# Mutating a minibinder against a PAS domain-containing protein

The target was a PAS domain-containing protein from Alphaproteobacteria, possibly a single domain of it: MKPQRQSENARSFLDTIALTVDPDLRVESPMVALALETWDRLRGARTMPAPADIDAVKLPIRLLPHLLLMDLEYQPAFRLRWRLIGTHITSVVDRDMTGRYWDEIYDARAFEELTVGPLWVIEHRRPVRILGTAHYASKDYIRSESVDMPLSSDGLTVDRILTVTVYDGS

The starting design was a minibinder of 79 residues: MVLTAEEFEKYLAKARESGDGKKYKVTARVKKNGDEEYEPVMVYNGYELSSDDMEEFFRFAKSLVDDDDYEVEFVIEEV

Structure prediction before any mutation:
């Protein structure tokens, strides 16, 4: 536990985070693979599951600490908001950003970097794999593998994104 | 305050009938049967208990309750 250094590490993480999208879905982590399989099962024959499909389906318990949900609002302006953040994520990055809008908590650089996945899935309406790197203030190097998976209430507009992220250090 | 899933469901139902206007942080935590400790897995922060968001959180977390191998608790704090 490193309570006195969390804000420094969180700031450094956000200042150094670099993300790359992989539309080919060359998933390496079993956790990310399980997430993608779950999403695909929930959608069935549709392009995307609805948010209600997630609420109605028992998820494997081991996914939950790695899970994120974000809401997408389009009117009156485009905004992203953290709806749910798993405890694995909060233990690595920032503590408890649930309920917060991205434009209120991220500077322009971090916002632009963090939206590479969301913007991709909004446009293509299918999952994308994301690889990430960052550094803590201690210079510890962090790697991540994520998958962003779109959800839609009407089958056309992405109104929520389900994400599973696995971090490891190097 | 720590509630079982059944207690939390009843608490949310009461809140939807007569909300208090306050915002809460709710942590779902789980324990595999036979273990001594609960592990926190998800947090929802800044929602009224009467909100559709909190009901969705419970519904999302409730799938854990149906797994006979695990116990689920909800830690509730006013924020």
């Amino acid at each position: 536990m490193k309570p006195q250094r969390q804000s420094e590490n969180a700031r450094s993480f956000l200042d150094t985070i670099a993300l790359t999208v992989d539309p080919d879905l060359r998933v390496e982590s079993p956790m990310v693979a399980l997430a993608l399989e779950t999403w695909d099962r929930l959608r069935g024959a549709r392009t995307m599951p609805a948010p209600a499909d997630i609420d109605a389906v028992k998820l494997p318990i081991r996914l939950l600490p790695h899970l994120l949900l974000m809401d997408l609002e389009y009117q009156p302006a485009f905004r992203l908001r953290w709806r749910l953040i798993g405890t694995h994520i909060t233990s690595v990055v920032d503590r408890d950003m649930t309920g917060r809008y991205w434009d209120e908590i991220y500077d322009a650089r971090a916002f632009e970097e963090l939206t590479v996945g969301p913007l991709w899935v909004i446009e293509h309406r299918r999952p994308v794999r994301i690889l990430g790197t960052a550094h803590y203030a201690s210079k510890d190097y962090i790697r991540s593998e994520s998958v962003d998976m779109p959800l839609s209430s009407d089958g056309l507009t992405v109104d929520r994104i389900l994400t599973v992220t696995v971090y490891d250090g190097s | 305050m720590v509630l079982t899933a059944e207690e939390f469901e009843k608490y949310l139902a009461k809140a939807r009938e007569s909300g208090d206007g306050k915002k809460y942080k709710v942590t779902a935590r789980v324990k595999k049967n036979g273990d001594e400790e609960y592990e926190p897995v998800m947090v929802y922060n800044g929602y009224e208990l009467s909100s559709d968001d909190m009901e969705e959180f419970f519904r999302f977390a409730k799938s854990l309750v149906d797994d006979d191998d695990y116990e689920v608790e909800f830690v509730i704090e006013e924020v």

The site combined a hydrophobic surface, formed by target I54, L59, I61, L64, P65, L67 and L84, with a charged flank of R81, R83 and R160. The binder's third strand ran alongside target T87, pairing with its backbone through V41. The binder's second helix laid F57 and F60 on the hydrophobic surface and offered D53 and E56 to the arginines.

All structures and binding effects here were computed and would need confirming by experiment. Each variant was made from, and compared with, the best design so far, called the current lead.

## L64Y

Binder L64, in the second helix, rested against target I61 and L64. For the L64Y variant, binding to the target probably persisted about unchanged, and the starting design remained the lead.

The tyrosine kept those contacts and reached target L59, hydrogen bonding to its backbone. However, binder F57 lost target L84 and binder F60 lost target I54, so gains and losses may have cancelled.

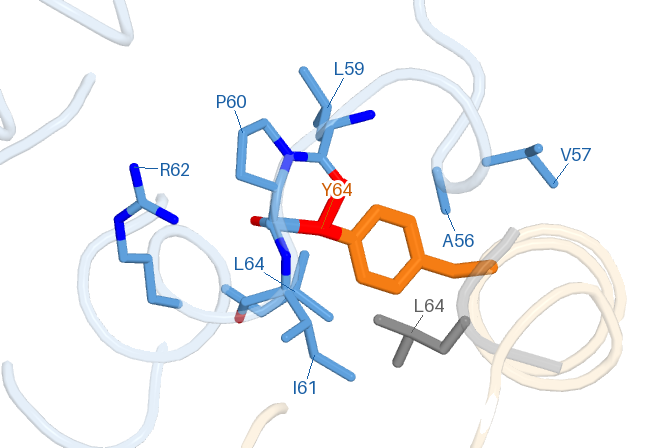
Binder L64Y near target L59, I61 and L64, with the old side chain in gray, the new one in orange and target residues in blue. Each close-up shows one of several predicted models, with close polar atoms joined by dashes; the description keeps to bonds found in a majority of the models.

## V41S and R59E

Binder V41 lay against target L64 and P65 while pairing with the T87 backbone, and binder R59 touched target D55. When it came to V41S with R59E, predicted binding got worse, and the pair was dropped.

The variant could not be placed reliably on the target. Serine offers little to a hydrophobic patch, and glutamate could be repelled by target D55, so either mutation might have been responsible.

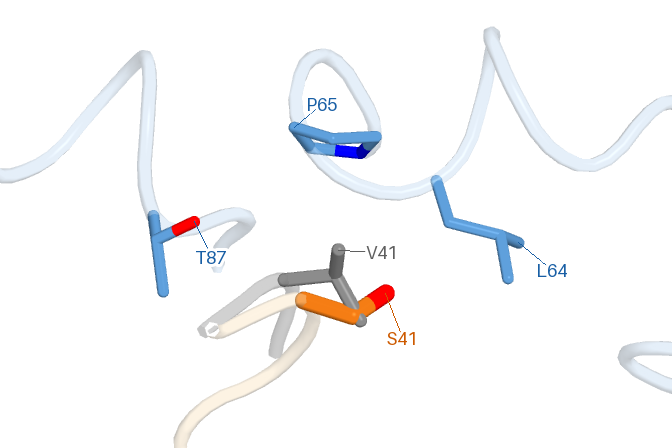
Binder V41S beside target L64, P65 and T87.

## M42L

Binder M42, on the third strand, contacted target L64 and L84. Applied to this binder, M42L was predicted to be beneficial, and the variant became the current lead.

Leucine touched the same residues, while neighboring binder V43 gained a backbone hydrogen bond with target I85. A shorter, less flexible hydrophobic side chain may have let the strand settle more closely against the target.

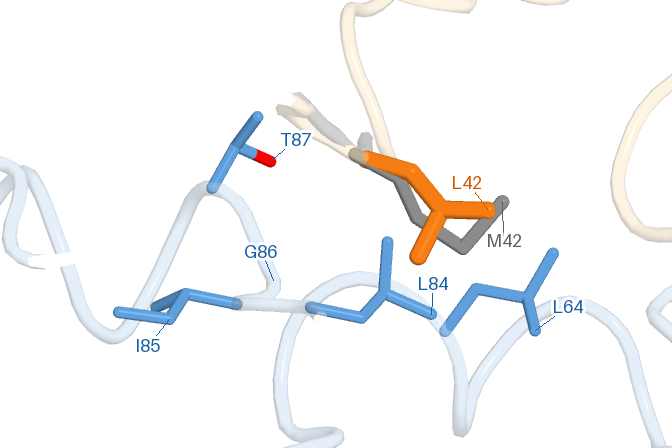
Binder M42L among target L64, L84, I85 and T87.

## L42R and Y70D

The new binder L42 sat on target L64 and L84, and binder Y70, on the fourth strand, covered target I61. For the L42R and Y70D variant, binding probably deteriorated, so neither mutation was kept.

The binder adopted a different pose, with R42 against target D55 and D70 making no lasting contact. Both mutations put charges where hydrophobic surfaces had met, a plausible cause, though their effects could not be separated.

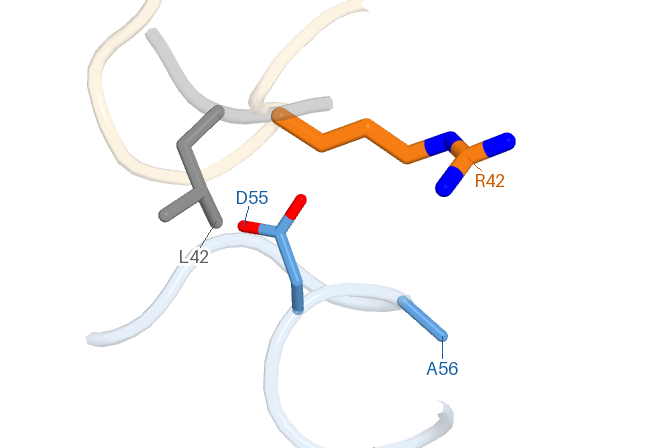
Binder L42R near target D55 and A56, with the old binder overlaid on the variant's pose.

## V41Q

Binder V41, which covered target L64 and P65 and paired with T87, was now changed alone. With V41Q, predicted binding got far worse, and the lead kept its valine.

No dependable binding pose emerged. Glutamine can make the same backbone bonds in principle, so the side chain was the likely problem. Valine is compact, hydrophobic and well suited to strands, whereas glutamine is long and polar.

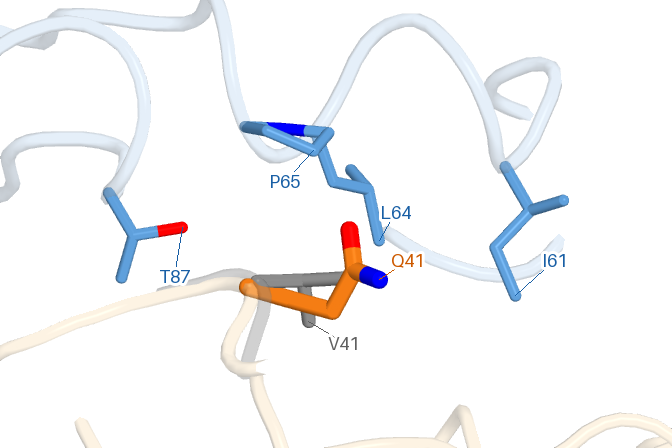
Binder V41Q beside target I61, L64, P65 and T87.

## D53L

Binder D53, in the second helix, formed salt bridges with target R81 and R83. D53L was predicted to be roughly neutral for binding and was not carried forward.

Leucine lay against target R83, whose side chain has a hydrocarbon stretch as well as a charge. That packing, along with rearranged contacts on the binder's third strand, may have offset the lost salt bridges.

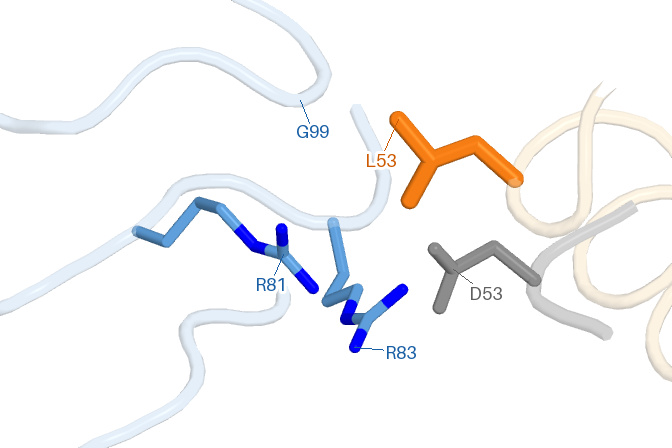
Binder D53L near target R81, R83 and G99.

## P40T

Binder P40 touched target T87 and hydrogen bonded to it through its own backbone. For the P40T variant, binding probably weakened, and proline stayed.

Threonine preserved the local contacts, but the backbone bonds from binder V41 to target T87 and from binder V43 to target I85 disappeared. Proline's rigidity may have held the strand in shape for pairing.

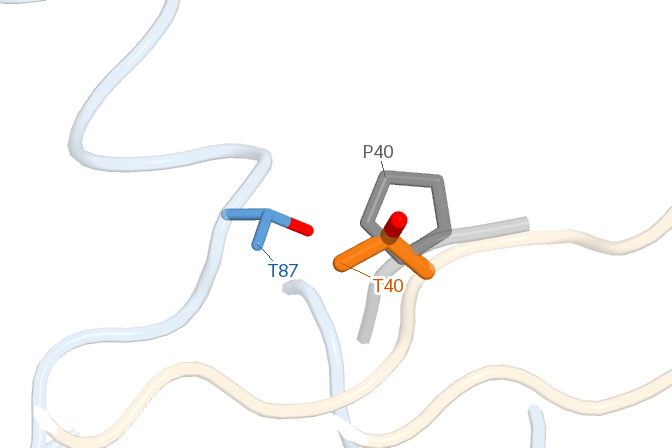
Binder P40T next to target T87.

## V41Y

Binder V41, still on target L64 and P65 and paired with T87, was next given an aromatic ring. When it came to V41Y, predicted binding got worse, and the mutation was discarded.

Tyrosine retained these contacts and added target I61, while binder S63 lost target D55. The contacts did not clearly explain the decline. Taken with the serine and glutamine variants, it suggested that this position needed compactness as well as hydrophobicity.

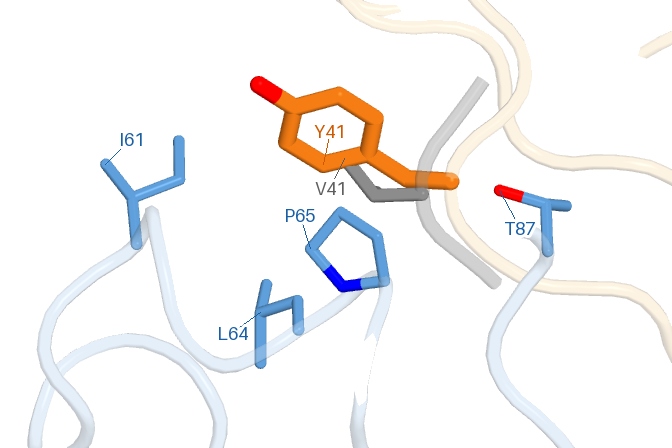
Binder V41Y among target I61, L64, P65 and T87.

## V43S

Binder V43 met the target through a backbone hydrogen bond with I85. V43S was predicted to help binding, and this variant took over as the current lead.

Serine only grazed target L84, I85, T87, D96 and T98, but binder Y47 gained hydrogen bonds to the backbone of target T98 and G99. A small polar side chain may have fitted better beside this polar loop, although its own contacts explained little.

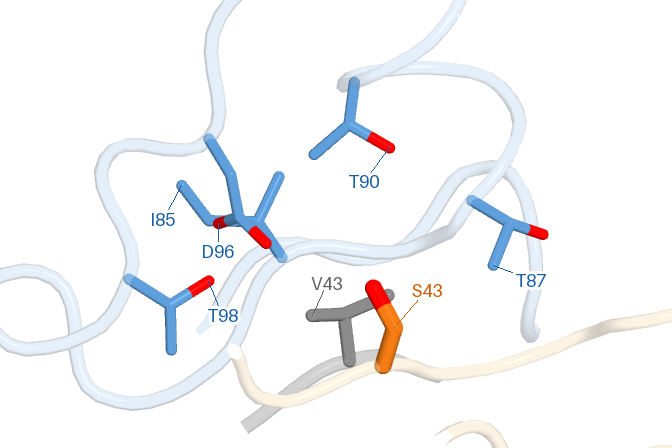
Binder V43S near target I85, T87, D96 and T98.

## E56Q and F60W

Binder E56 formed salt bridges with target R83 and R160. Binder F60 nestled among target I54, D55, A56, L67 and L84, with a backbone bond to A56. For the E56Q and F60W variant, binding probably deteriorated sharply, and both mutations were set aside.

Q56 left the arginines for target D55, and W60 reached target L69 but lost A56 and L67. The missing charge, the bulkier ring or both could have disturbed how the helix sat.

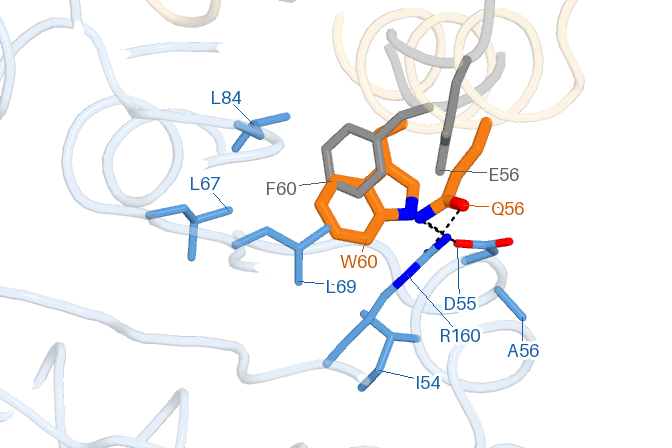
Binder E56Q and F60W with target I54, D55, L67, L69, L84 and R160.

## Y44D

In the current lead, binder Y44 on the third strand leaned on target T98. With Y44D, predicted binding got much worse, and the lead was unchanged.

The modelling found no convincing pose. Despite the nearby target arginines, a carboxylate may have been costly to bury here or repelled by target D96.

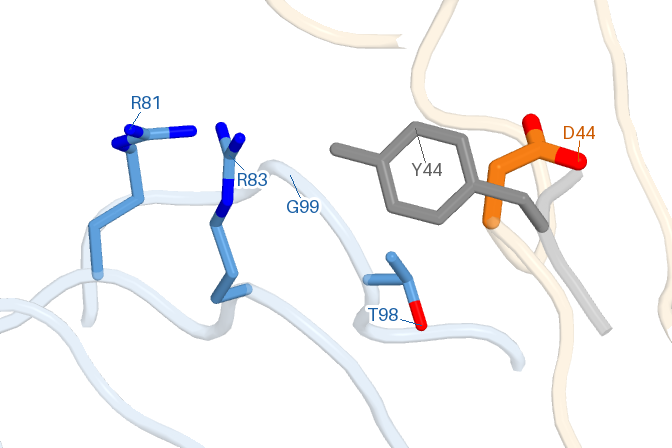
Binder Y44D near target R81, R83, T98 and G99.

## Y44A

The same binder Y44, resting on target T98, was then cut back to alanine. Y44A was predicted to be beneficial and gave the next lead.

Alanine just brushed target D96 and T98, and binder Y47 traded its hydrogen bond to the target T98 backbone for one to the R83 backbone. The ring was apparently dispensable, and removing it may have relieved crowding. This also suggested that aspartate's trouble had been its charge or polarity.

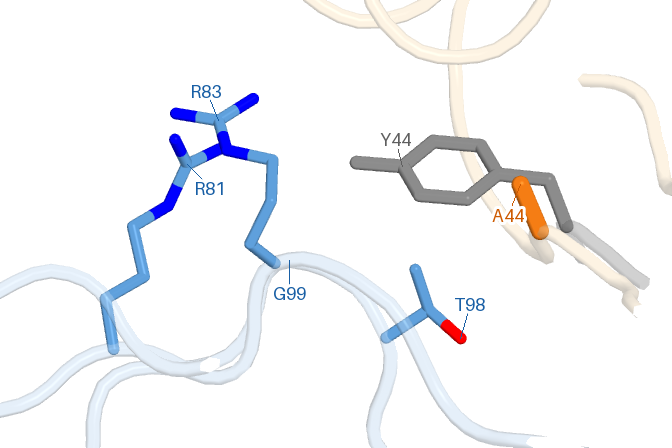
Binder Y44A near target R81, R83, T98 and G99.

## T27N and Y70H

Binder T27, on the second strand, made marginal contact with target T87, and binder Y70 covered target I61. For the T27N and Y70H variant, binding probably fell steeply, and neither was retained.

H70 still touched target I61, while N27 had no consistent partner. Binder E56 lost its packing on target R83, and binder F60 lost target D55 and its backbone bond with A56. The helix may have shifted indirectly, but neither mutation could be singled out.

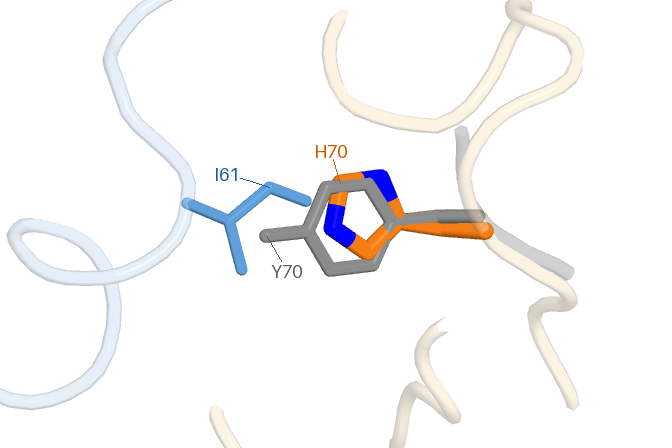
Binder Y70H next to target I61.

## N45G and E71T

Binder N45, on the third strand, touched target D96, whereas binder E71, on the fourth, had no regular target contact. When it came to N45G with E71T, predicted binding got better, and both entered the current lead.

The G45 backbone hydrogen bonded to target T98, binder A44 reached target L84, and binder L42 moved from L84 to L67. Glycine's flexibility may have let the strand adjust. T71 stayed off the interface but could have helped the fold, since threonine favors strands, so the credit remained with the pair.

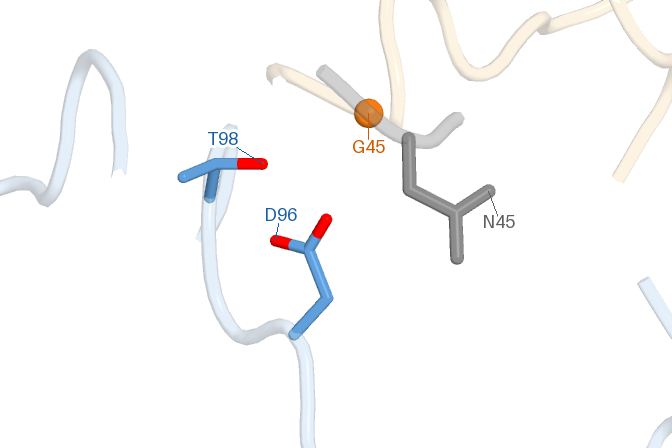
Binder N45G beside target D96 and T98.

## S63M and D67G

Binder S63, in the second helix, hydrogen bonded to target D55 and to the backbone of A56 and V57. Binder D67, in a loop, skimmed target V57. Together, S63M and D67G were predicted to be strongly detrimental and were left out.

M63 only rested on target V57, and G67 made no stable contact. Methionine cannot replace the bonds of serine's hydroxyl, a likely cost, though glycine may also have loosened the loop.

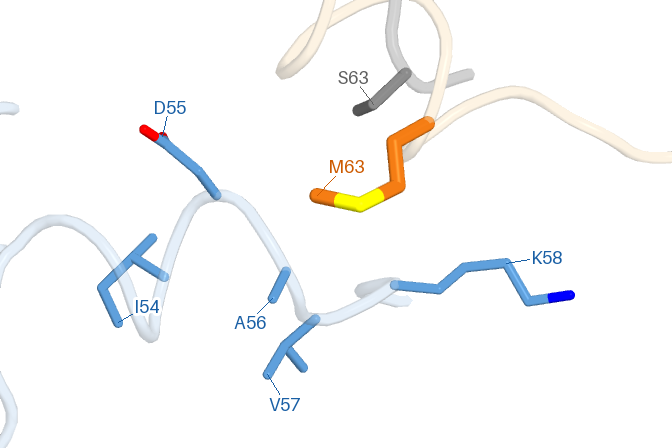
Binder S63M beside target D55, A56 and V57.

## A61M and L64Q

In the second helix, binder A61 lightly touched target A56, and binder L64 contacted target A56 and L64. For the A61M and L64Q variant, binding probably improved, and it became the current lead.

Q64 hydrogen bonded to the backbone of target V57 and L59, while M61 only grazed target L64. Elsewhere, binder K25 gained a salt bridge with target D96, and binder L42 exchanged target L64 for L84 and I85. Glutamine's amide suits exposed loop backbone, but tyrosine had also bonded to target L59 without a predicted gain, and methionine may have contributed.

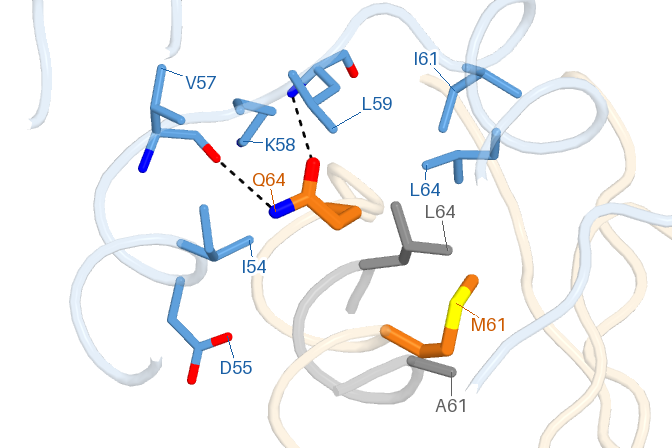
Binder A61M and L64Q near target V57, L59, I61 and L64.

## K25R and S43N

Binder K25, on the second strand, lay against target D96 and T98 and formed a salt bridge with D96. Binder S43 now paired with the target I85 backbone and touched T98. With K25R and S43N, predicted binding got far worse, and the pair was dropped.

The pose shifted, neither new residue held a contact, and binder L42 lost target L67, L84 and I85. Both substitutions were chemically conservative but larger, so either may have crowded this part of the interface.

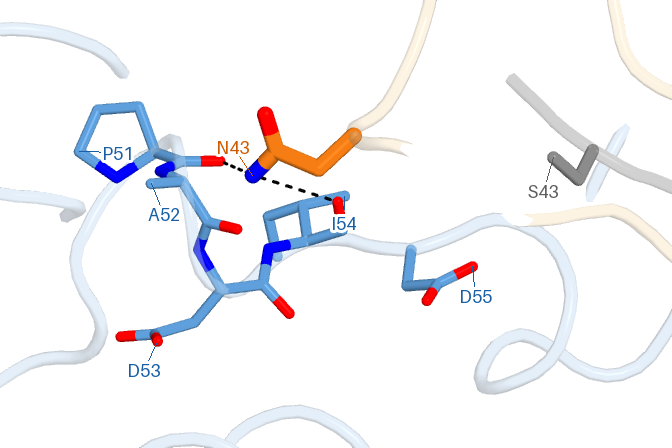
Binder S43N with target D53, I54 and D55, the old binder overlaid on the variant's pose.

## The final design

The best design overall was the lead produced by A61M and L64Q, which also carried M42L, V43S, Y44A, N45G and E71T: MVLTAEEFEKYLAKARESGDGKKYKVTARVKKNGDEEYEPVLSAGGYELSSDDMEEFFRFMKSQVDDDDYTVEFVIEEV

It was predicted to bind far better than the starting design, with a confidently modelled interface.

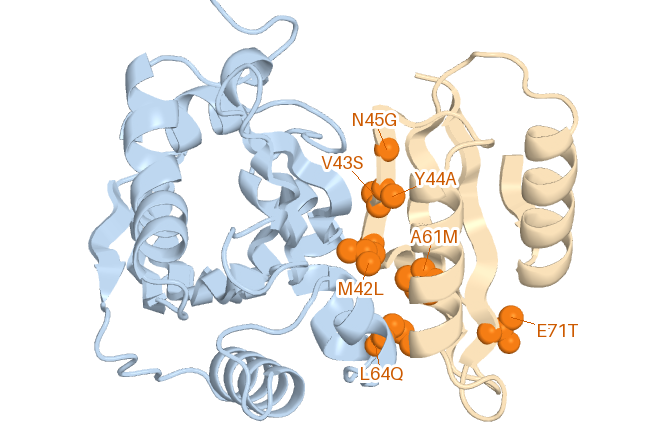
The whole final complex, with the target in pale blue, the binder in pale orange and the side chains that differ from the start as orange spheres.

## What this target wants from a binder

The predictions favored a strand paired with the backbone of target I85 and T87. On the binder, that meant rigid P40, compact hydrophobic V41 against target L64 and P65, and L42 against target L67, L84 and I85. Small residues were favored next, with serine at 43, alanine at 44 and glycine at 45, the last tested only alongside E71T.

Binder F57 and F60 covered more of the hydrophobic surface, and V30 and Y70 covered target I61. Around this core, binder E56 met target R83 and R160, Y47 met R81, K25 met D96, S63 met D55, and Q64 bonded to the V57 and L59 backbone. These roles were inferred from contacts or paired mutations. Binder position 53 accepted either aspartate or leucine beside target R83.

The predictions argued most directly against threonine at binder position 40, polar or bulky residues at 41, and aspartate at 44. With less certainty, because the mutations came in pairs, they also disfavored charge at 42, larger residues at 25, 43, 60 or 63, loss of the acid at 56, and replacement of Y70.